Interviewer: The target is the FAD assembly factor SdhE from Sulfuricella, possibly one domain of it: MISEEENSVGDLTPCPSPLTHHSRIRWDCRRGMLELDIVLARFMEQNFERLTQQEVEAFKELLAYSDPDLWGLLQSTDTGVDDNVRKVLLLLRQY

The starting binder is this nanobody: QVQLQESGGGLVQPGGSLRLSCAASGTIYAILSAGWYRQAPGKERELVASIRGSGSTEYAESVEGRFTISRDNVKNTLYLQMNSLKPEDTAMYYCRDTLFSSWGQGTQVTVSS

The two are predicted to dock like this:
């Protein structure tokens, strides 16, 4: 029987399956720091779909930083920064 | 401005071990996604090992099982543990942070009898 006890009727909530890499990126954009949440939400809406694959990889690496470090990178100069990272940072700074 | 400084190289006999370190200074950012590269005389610089912000690692086939990349976020330092060293591992070793396109000065590793 498929309905083992765990499948209580009426408590079943549809859970959409997350998309593989895009869902993870959207998840990692939720930071809890208001300034970053605003910047990342706008970036995802306006820029993400037009990134090259290399730029997507750069963005994923930036998302691995803590909130203070990521915010600091957005506020700093880009001297010596990898070209793909620089492009993503420039897009993140747009308003 | 970020400056990367490699250390820990030296002369070692075949079968020996060395631990390389790469420290970042001059900024408040952390080393998260980075790699070790090497260049033997007359050869092109090649990737030896890398670590991503996620913690995923990759190794060149010639060093897999012998070398281990790691990072210490508290010390903001990248490491390369090199075991079972062979003469073919003789090279100048460089670290590189993925966010930046510049290289450090490197540290020499020489494996010979």
């Amino acid at each position: 029987m498929i309905s083992e006890e765990e499948n209580s009727v009426g408590d079943l909530t549809p859970c959409p399956s997350p998309l593989t890499h895009h869902s993870r990126i959207r998840w990692d954009c939720r930071r809890g720091m208001l300034e970053l949440d605003i910047v990342l939400a706008r970036f995802m809406e306006q820029n993400f779909e037009r990134l090259t694959q290399q730029e997507v990889e750069a963005f994923k690496e930036l998302l691995a930083y803590s909130d203070p470090d990521l915010w600091g990178l957005l506020q700093s100069t880009d001297t010596g920064v990898d070209d793909n990272v620089r492009k993503v940072l420039l897009l993140l700074r747009q308003y | 401005q970020v400056q990367l400084q490699e250390s820990g190289g030296g002369l070692v006999q075949p079968g020996g071990s060395l631990r390389l370190s790469c420290a970042a200074s001059g900024t408040i950012y952390a080393i998260l996604s980075a790699g070790w590269y090497r260049q033997a005389p007359g050869k092109e610089r090649e990737l030896v090992a890398s670590i991503r912000g996620s913690g995923s690692t990759e190794y060149a086939e010639s060093v897999e099982g012998r070398f281990t990349i790691s990072r210490d976020n508290v010390k903001n330092t990248l490491y390369l543990q090199m075991n079972s060293l062979k003469p073919e591992d003789t090279a100048m070793y460089y670290c590189r942070d993925t966010l930046f396109s510049s290289w450090g000065q490197g540290t020499q590793v020489t494996v010979s009898s």

Which site are we discussing?

Designer: Target residues E57, K60, E61, L62, A64, D69, G72, L73 and V85 in helices, and Y65, G80, V81 and D82 in loops. Numbering is sequential along each chain, not by an antibody scheme. Every structure and binding effect here is computed rather than measured.

Interviewer: Give me a call on S33T/R96H in the binder: keep, cut, or indifferent?

Designer: Cut; predicted binding worsens. The substitutions sit in CDR1 and CDR3. Neither this design nor the start has a reliable placement on the target, so contacts cannot assign blame.

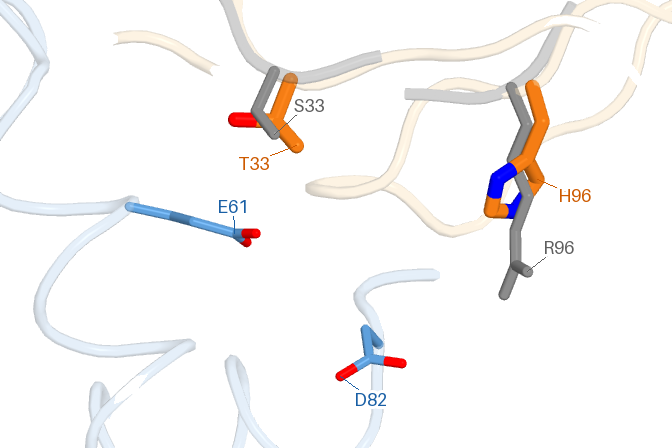
S33T/R96H near target E61 and D82, with old side chains gray, new ones orange and target residues blue. Each close-up shows one of several predicted models, with close polar atoms joined by dashes; the text goes by what most predictions agree on, which may be fewer bonds.

Interviewer: Is binding stronger or weaker with S101G?

Designer: Neither; it is predicted to be about equal. Removing this CDR3 side chain leaves the placement uncertain, and the start remains the incumbent, our best so far.

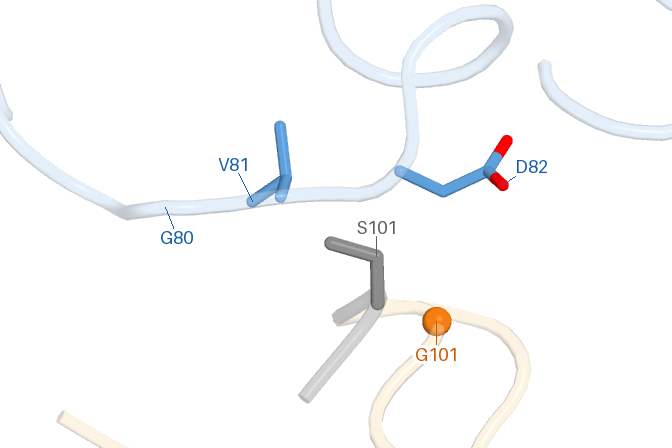
S101G with target G80, V81 and D82.

Interviewer: Tighter or looser after A30H?

Designer: Neither, really, in the model. A histidine ring in CDR1 brings no dependable contacts, and alanine stays.

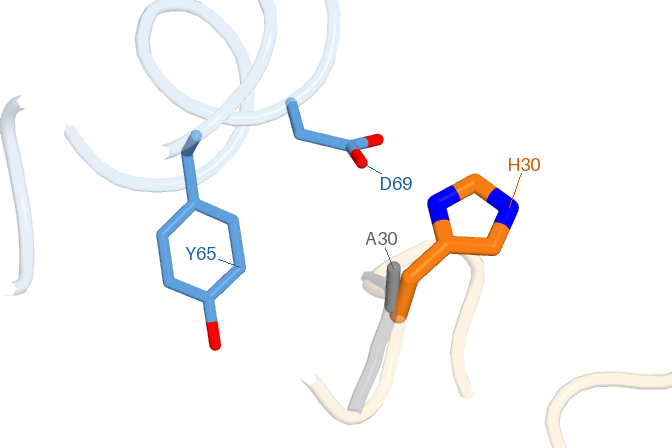
A30H with target Y65 and D69.

Interviewer: What would you expect from L32W?

Designer: Likely weaker predicted binding. Tryptophan adds bulk to CDR1, but with the docking unresolved I cannot say what it disturbs. Leucine stays.

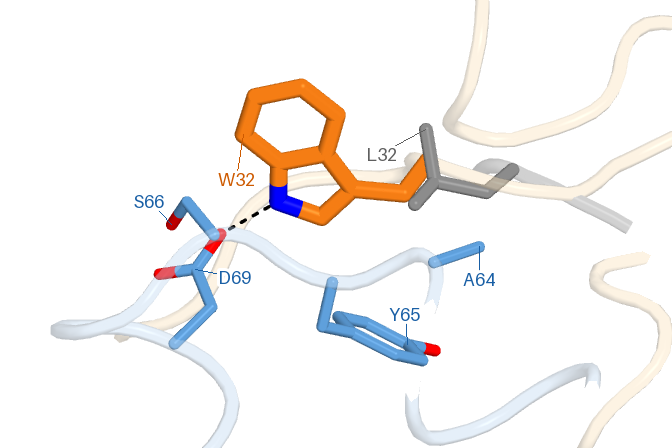
L32W with target A64, Y65, S66 and D69.

Interviewer: Keep or cut L99F?

Designer: Cut; computed binding worsens. This CDR3 position stays hydrophobic while becoming aromatic, and again there is no trustworthy pose to explain the loss.

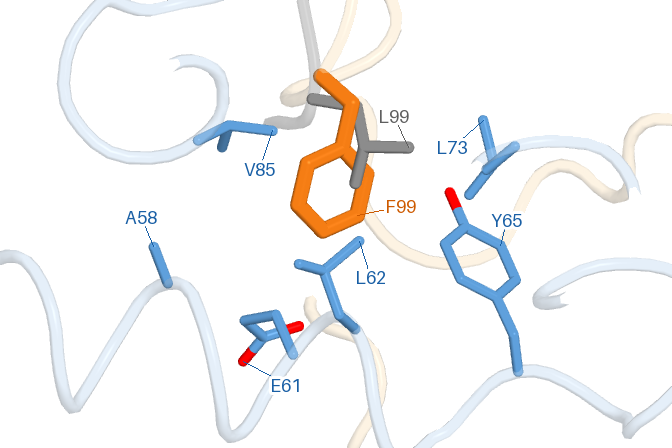
L99F with target E61, L62, Y65, L73 and V85.

Interviewer: Pick the word for S33G: stronger or weaker?

Designer: Stronger, by prediction, and it becomes the incumbent. The binder now has a defined pose, although its G33 only grazes target E61. Dropping the side chain may make room or let CDR1 adopt a better shape.

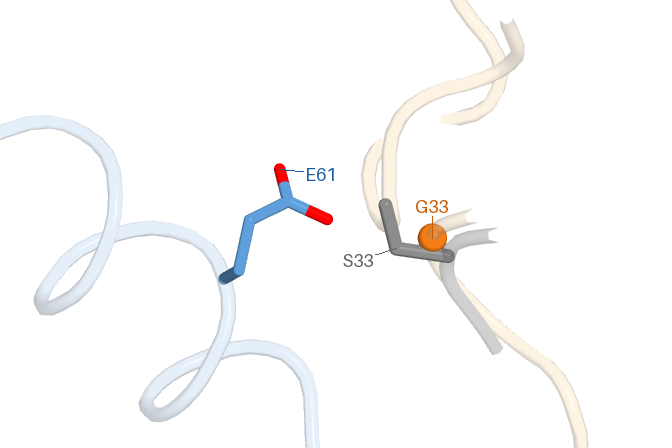
S33G with target E61.

Interviewer: Tighter or looser with L99F on this background?

Designer: Much looser, the model says. Binder L99 nestles against target L62, Y65, L73 and V85, and forms a backbone-to-backbone hydrogen bond with D82. With phenylalanine the pose becomes uncertain. I infer that this hydrophobic patch accommodates a branched leucine better than a broad, rigid ring, so L99 stays.

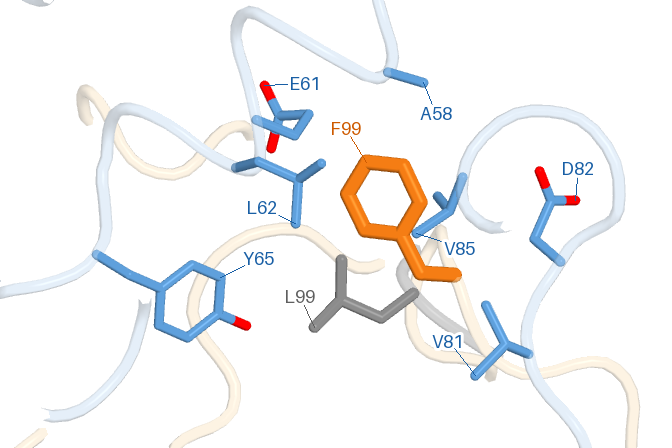
L99F laid onto the earlier design's pose, with target L62, Y65, D82 and V85.

Interviewer: What should I expect from T98K?

Designer: Probably stronger predicted binding, so it carries forward. In CDR3, both threonine and lysine rest against target E61. A positive charge plausibly suits that acidic neighbour, though no salt bridge to it appears. The gain comes despite binder R52 now lying near target K60, another positive charge.

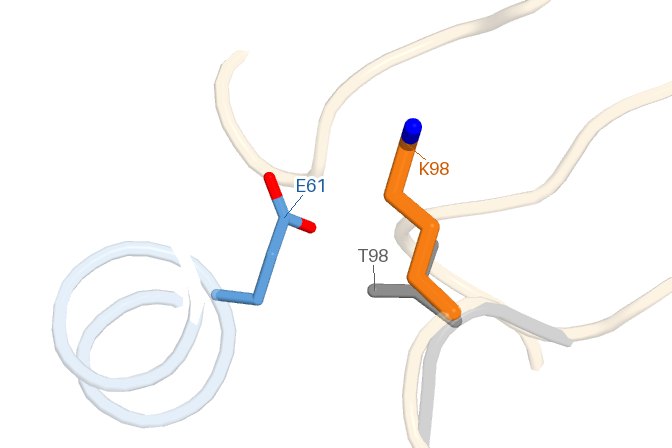
T98K with target E61.

Interviewer: Your call on S101G, now added to S33G/T98K?

Designer: Keep; predicted binding improves. Serine hydrogen-bonds to the backbone of target G80, whereas glycine merely brushes D82. Binder F100 gains a backbone hydrogen bond with D82, while L99 loses its packing against L62 and V85. Glycine perhaps lets CDR3 settle differently along the target loop. A substitution that is neutral in an unplaced binder can matter once there is an interface.

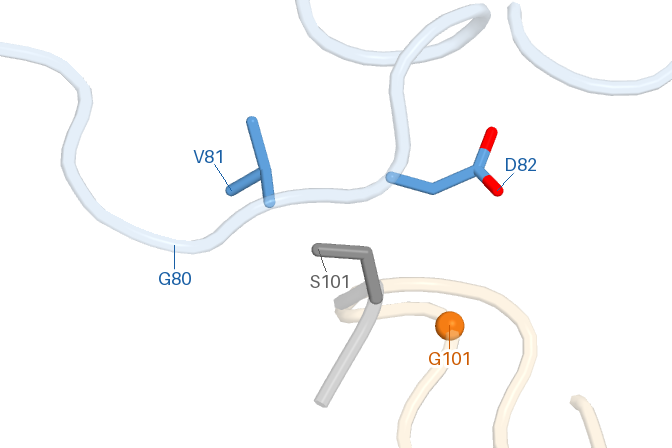
S101G with target G80, V81 and D82.

Interviewer: Stronger or weaker with G53F?

Designer: Far weaker in the prediction. The backbone of G53, in CDR2, hydrogen-bonds to target E61, and with phenylalanine the binder no longer docks convincingly. That close approach probably leaves no room for a ring. Glycine stays.

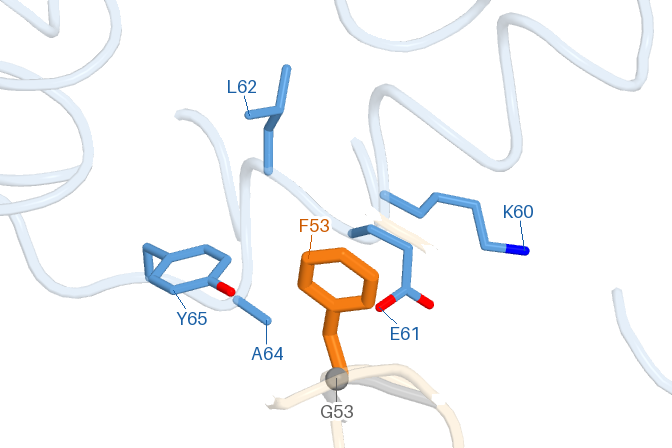
G53F laid onto the earlier design's pose, with target K60, E61, A64 and Y65.

Interviewer: Tighter or looser after F100S?

Designer: Predicted to be far looser, so we drop it. F100 lies against target V81 and bonds to D82 through the backbone; serine only skims G80, V81 and D82. Other binder residues shift too: Y29 trades D69 and L73 for Y65, and L99 trades L73 for L62 and V85. The ring seems to hold the wider interface in place.

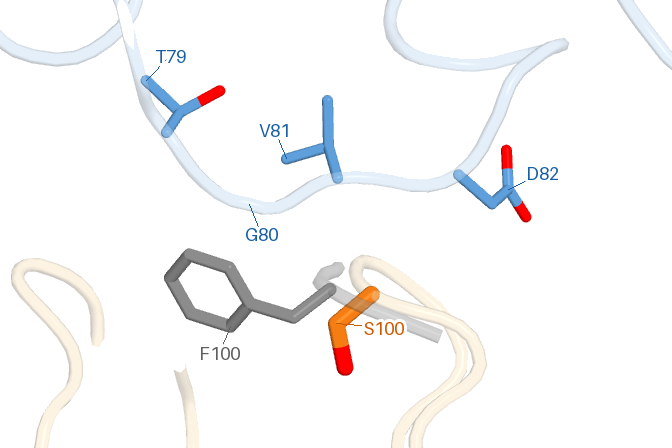
F100S with target G80, V81 and D82.

Interviewer: What would you expect from R52Y/L99F?

Designer: Much weaker modelled binding, and the incumbent stands. Binder R52, in CDR2, forms a salt bridge with target E57, while L99 contacts Y65, L73 and D82. The variant has no dependable pose. Tyrosine removes the charge near K60 but cannot form the salt bridge. Since L99F is already harmful alone, I cannot judge R52Y separately.

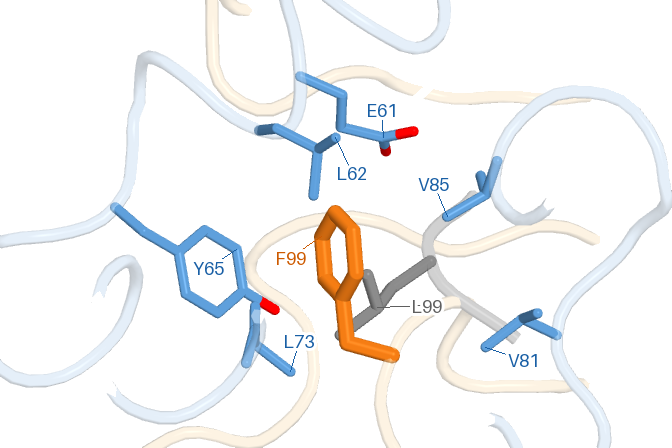
L99F with target L62, Y65, L73 and V81.

Interviewer: Keep or cut F100K?

Designer: Cut; predicted binding worsens sharply. The pose that has F100 against target V81 and D82 gives way to an uncertain one. Lysine might seem suited to acidic D82, but that bond runs through the backbone. Taken with serine, this suggests the side chain's job is hydrophobic packing against V81.

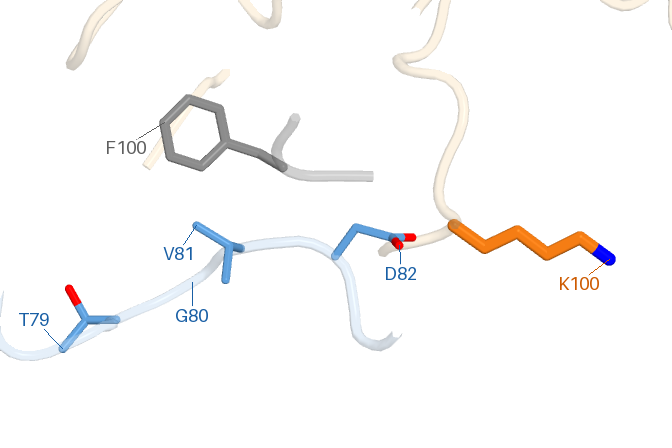
F100K laid onto the earlier design's pose, with target V81 and D82.

Interviewer: Stronger or weaker with A30P/R96S?

Designer: Stronger, as computed, and both join the incumbent. Proline retains alanine's backbone hydrogen bond to target Y65 and adds packing against it, perhaps also stiffening CDR1. Binder R96 makes only glancing contact with D82, and serine has no lasting target contact. The substitutions arrive together, so neither gets sole credit.

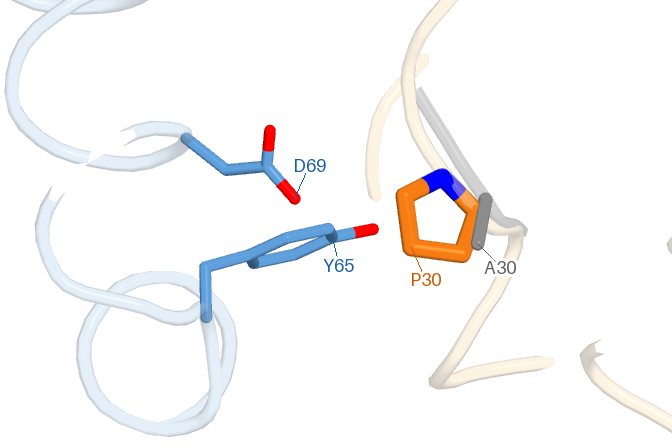
A30P with target Y65 and D69.

Interviewer: Tighter or looser after S54M?

Designer: Neither, really, by prediction. This CDR2 serine just reaches target A64, while methionine lies against D28, L63 and A64. The added contact brings no evident benefit, and serine stays.

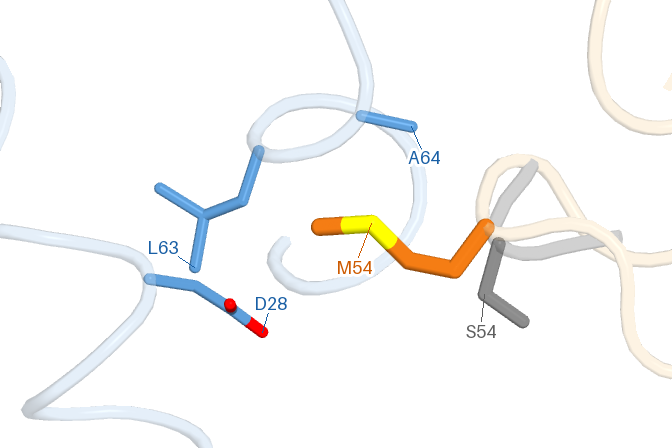
S54M with target D28, L63 and A64.

Interviewer: What do you expect from P30V?

Designer: Far weaker predicted binding, so proline stays. Valine loses both the hydrogen bond and the packing with target Y65, and sits against D69 instead. Binder F100 picks up target T79. Alanine and proline both make the Y65 bond, so valine's branching near the backbone may upset the local geometry.

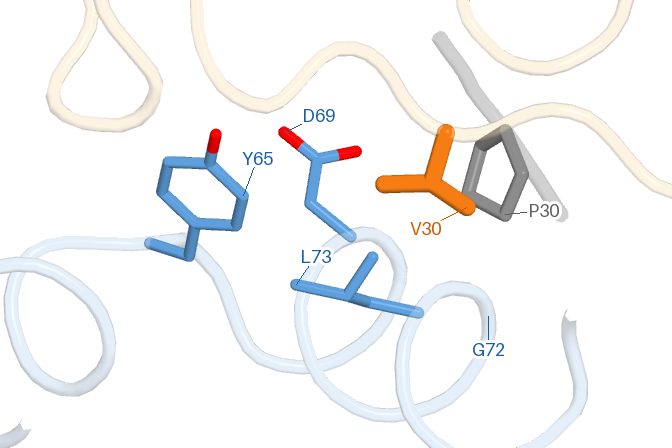
P30V with the old binder laid onto the new pose, and target Y65, D69 and L73.

Interviewer: Your call on S54H?

Designer: Indifferent; predicted binding is flat. Like serine, histidine hardly meets target A64. Binder Y29 gains a hydrogen bond to the backbone of target G72, without apparent reward. Position 54 looks tolerant, and the incumbent is unchanged.

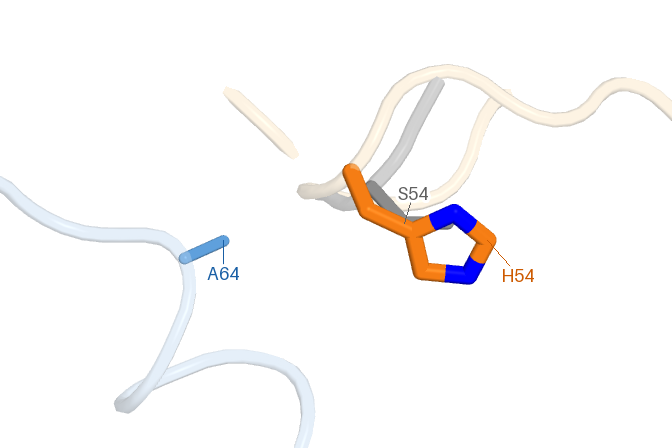
S54H with target A64.

Interviewer: Which design comes out best overall?

Designer: A30P/S33G/R96S/T98K/S101G, predicted to bind far better than the start, with a confidently modelled interface. Its sequence is: QVQLQESGGGLVQPGGSLRLSCAASGTIYPILGAGWYRQAPGKERELVASIRGSGSTEYAESVEGRFTISRDNVKNTLYLQMNSLKPEDTAMYYCSDKLFGSWGQGTQVTVSS

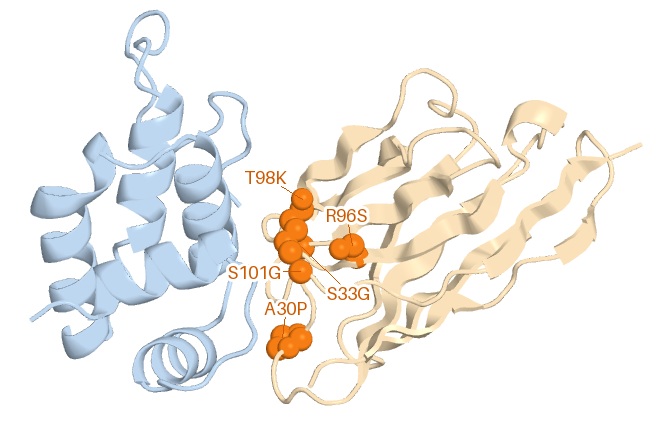
The final complex, with the target pale blue, the binder pale orange and side chains differing from the start as orange spheres.

Interviewer: What does this target want from a binder?

Designer: The predictions favor hydrophobic packing in CDR3 backed by backbone hydrogen bonds. Binder L99 covers target Y65, L73 and V81, F100 also covers V81, and both bond to D82. Beside them, the model prefers lysine at 98, against target E61, and glycine at 101.

In CDR1, it favors glycine at 33 and proline at 30, against target Y65. Binder Y29 lies on D69 and L73, and L32 on A64 and Y65, though Y29 is never varied. In CDR2, G53 brings its backbone to target E61, and R52 pairs with E57, a bridge whose own value is untested.

The predictions argue against phenylalanine at 53 or 99, serine or lysine at 100, valine at 30 and, less securely, tryptophan at 32. The larger side chains tried at 54 add no expected affinity.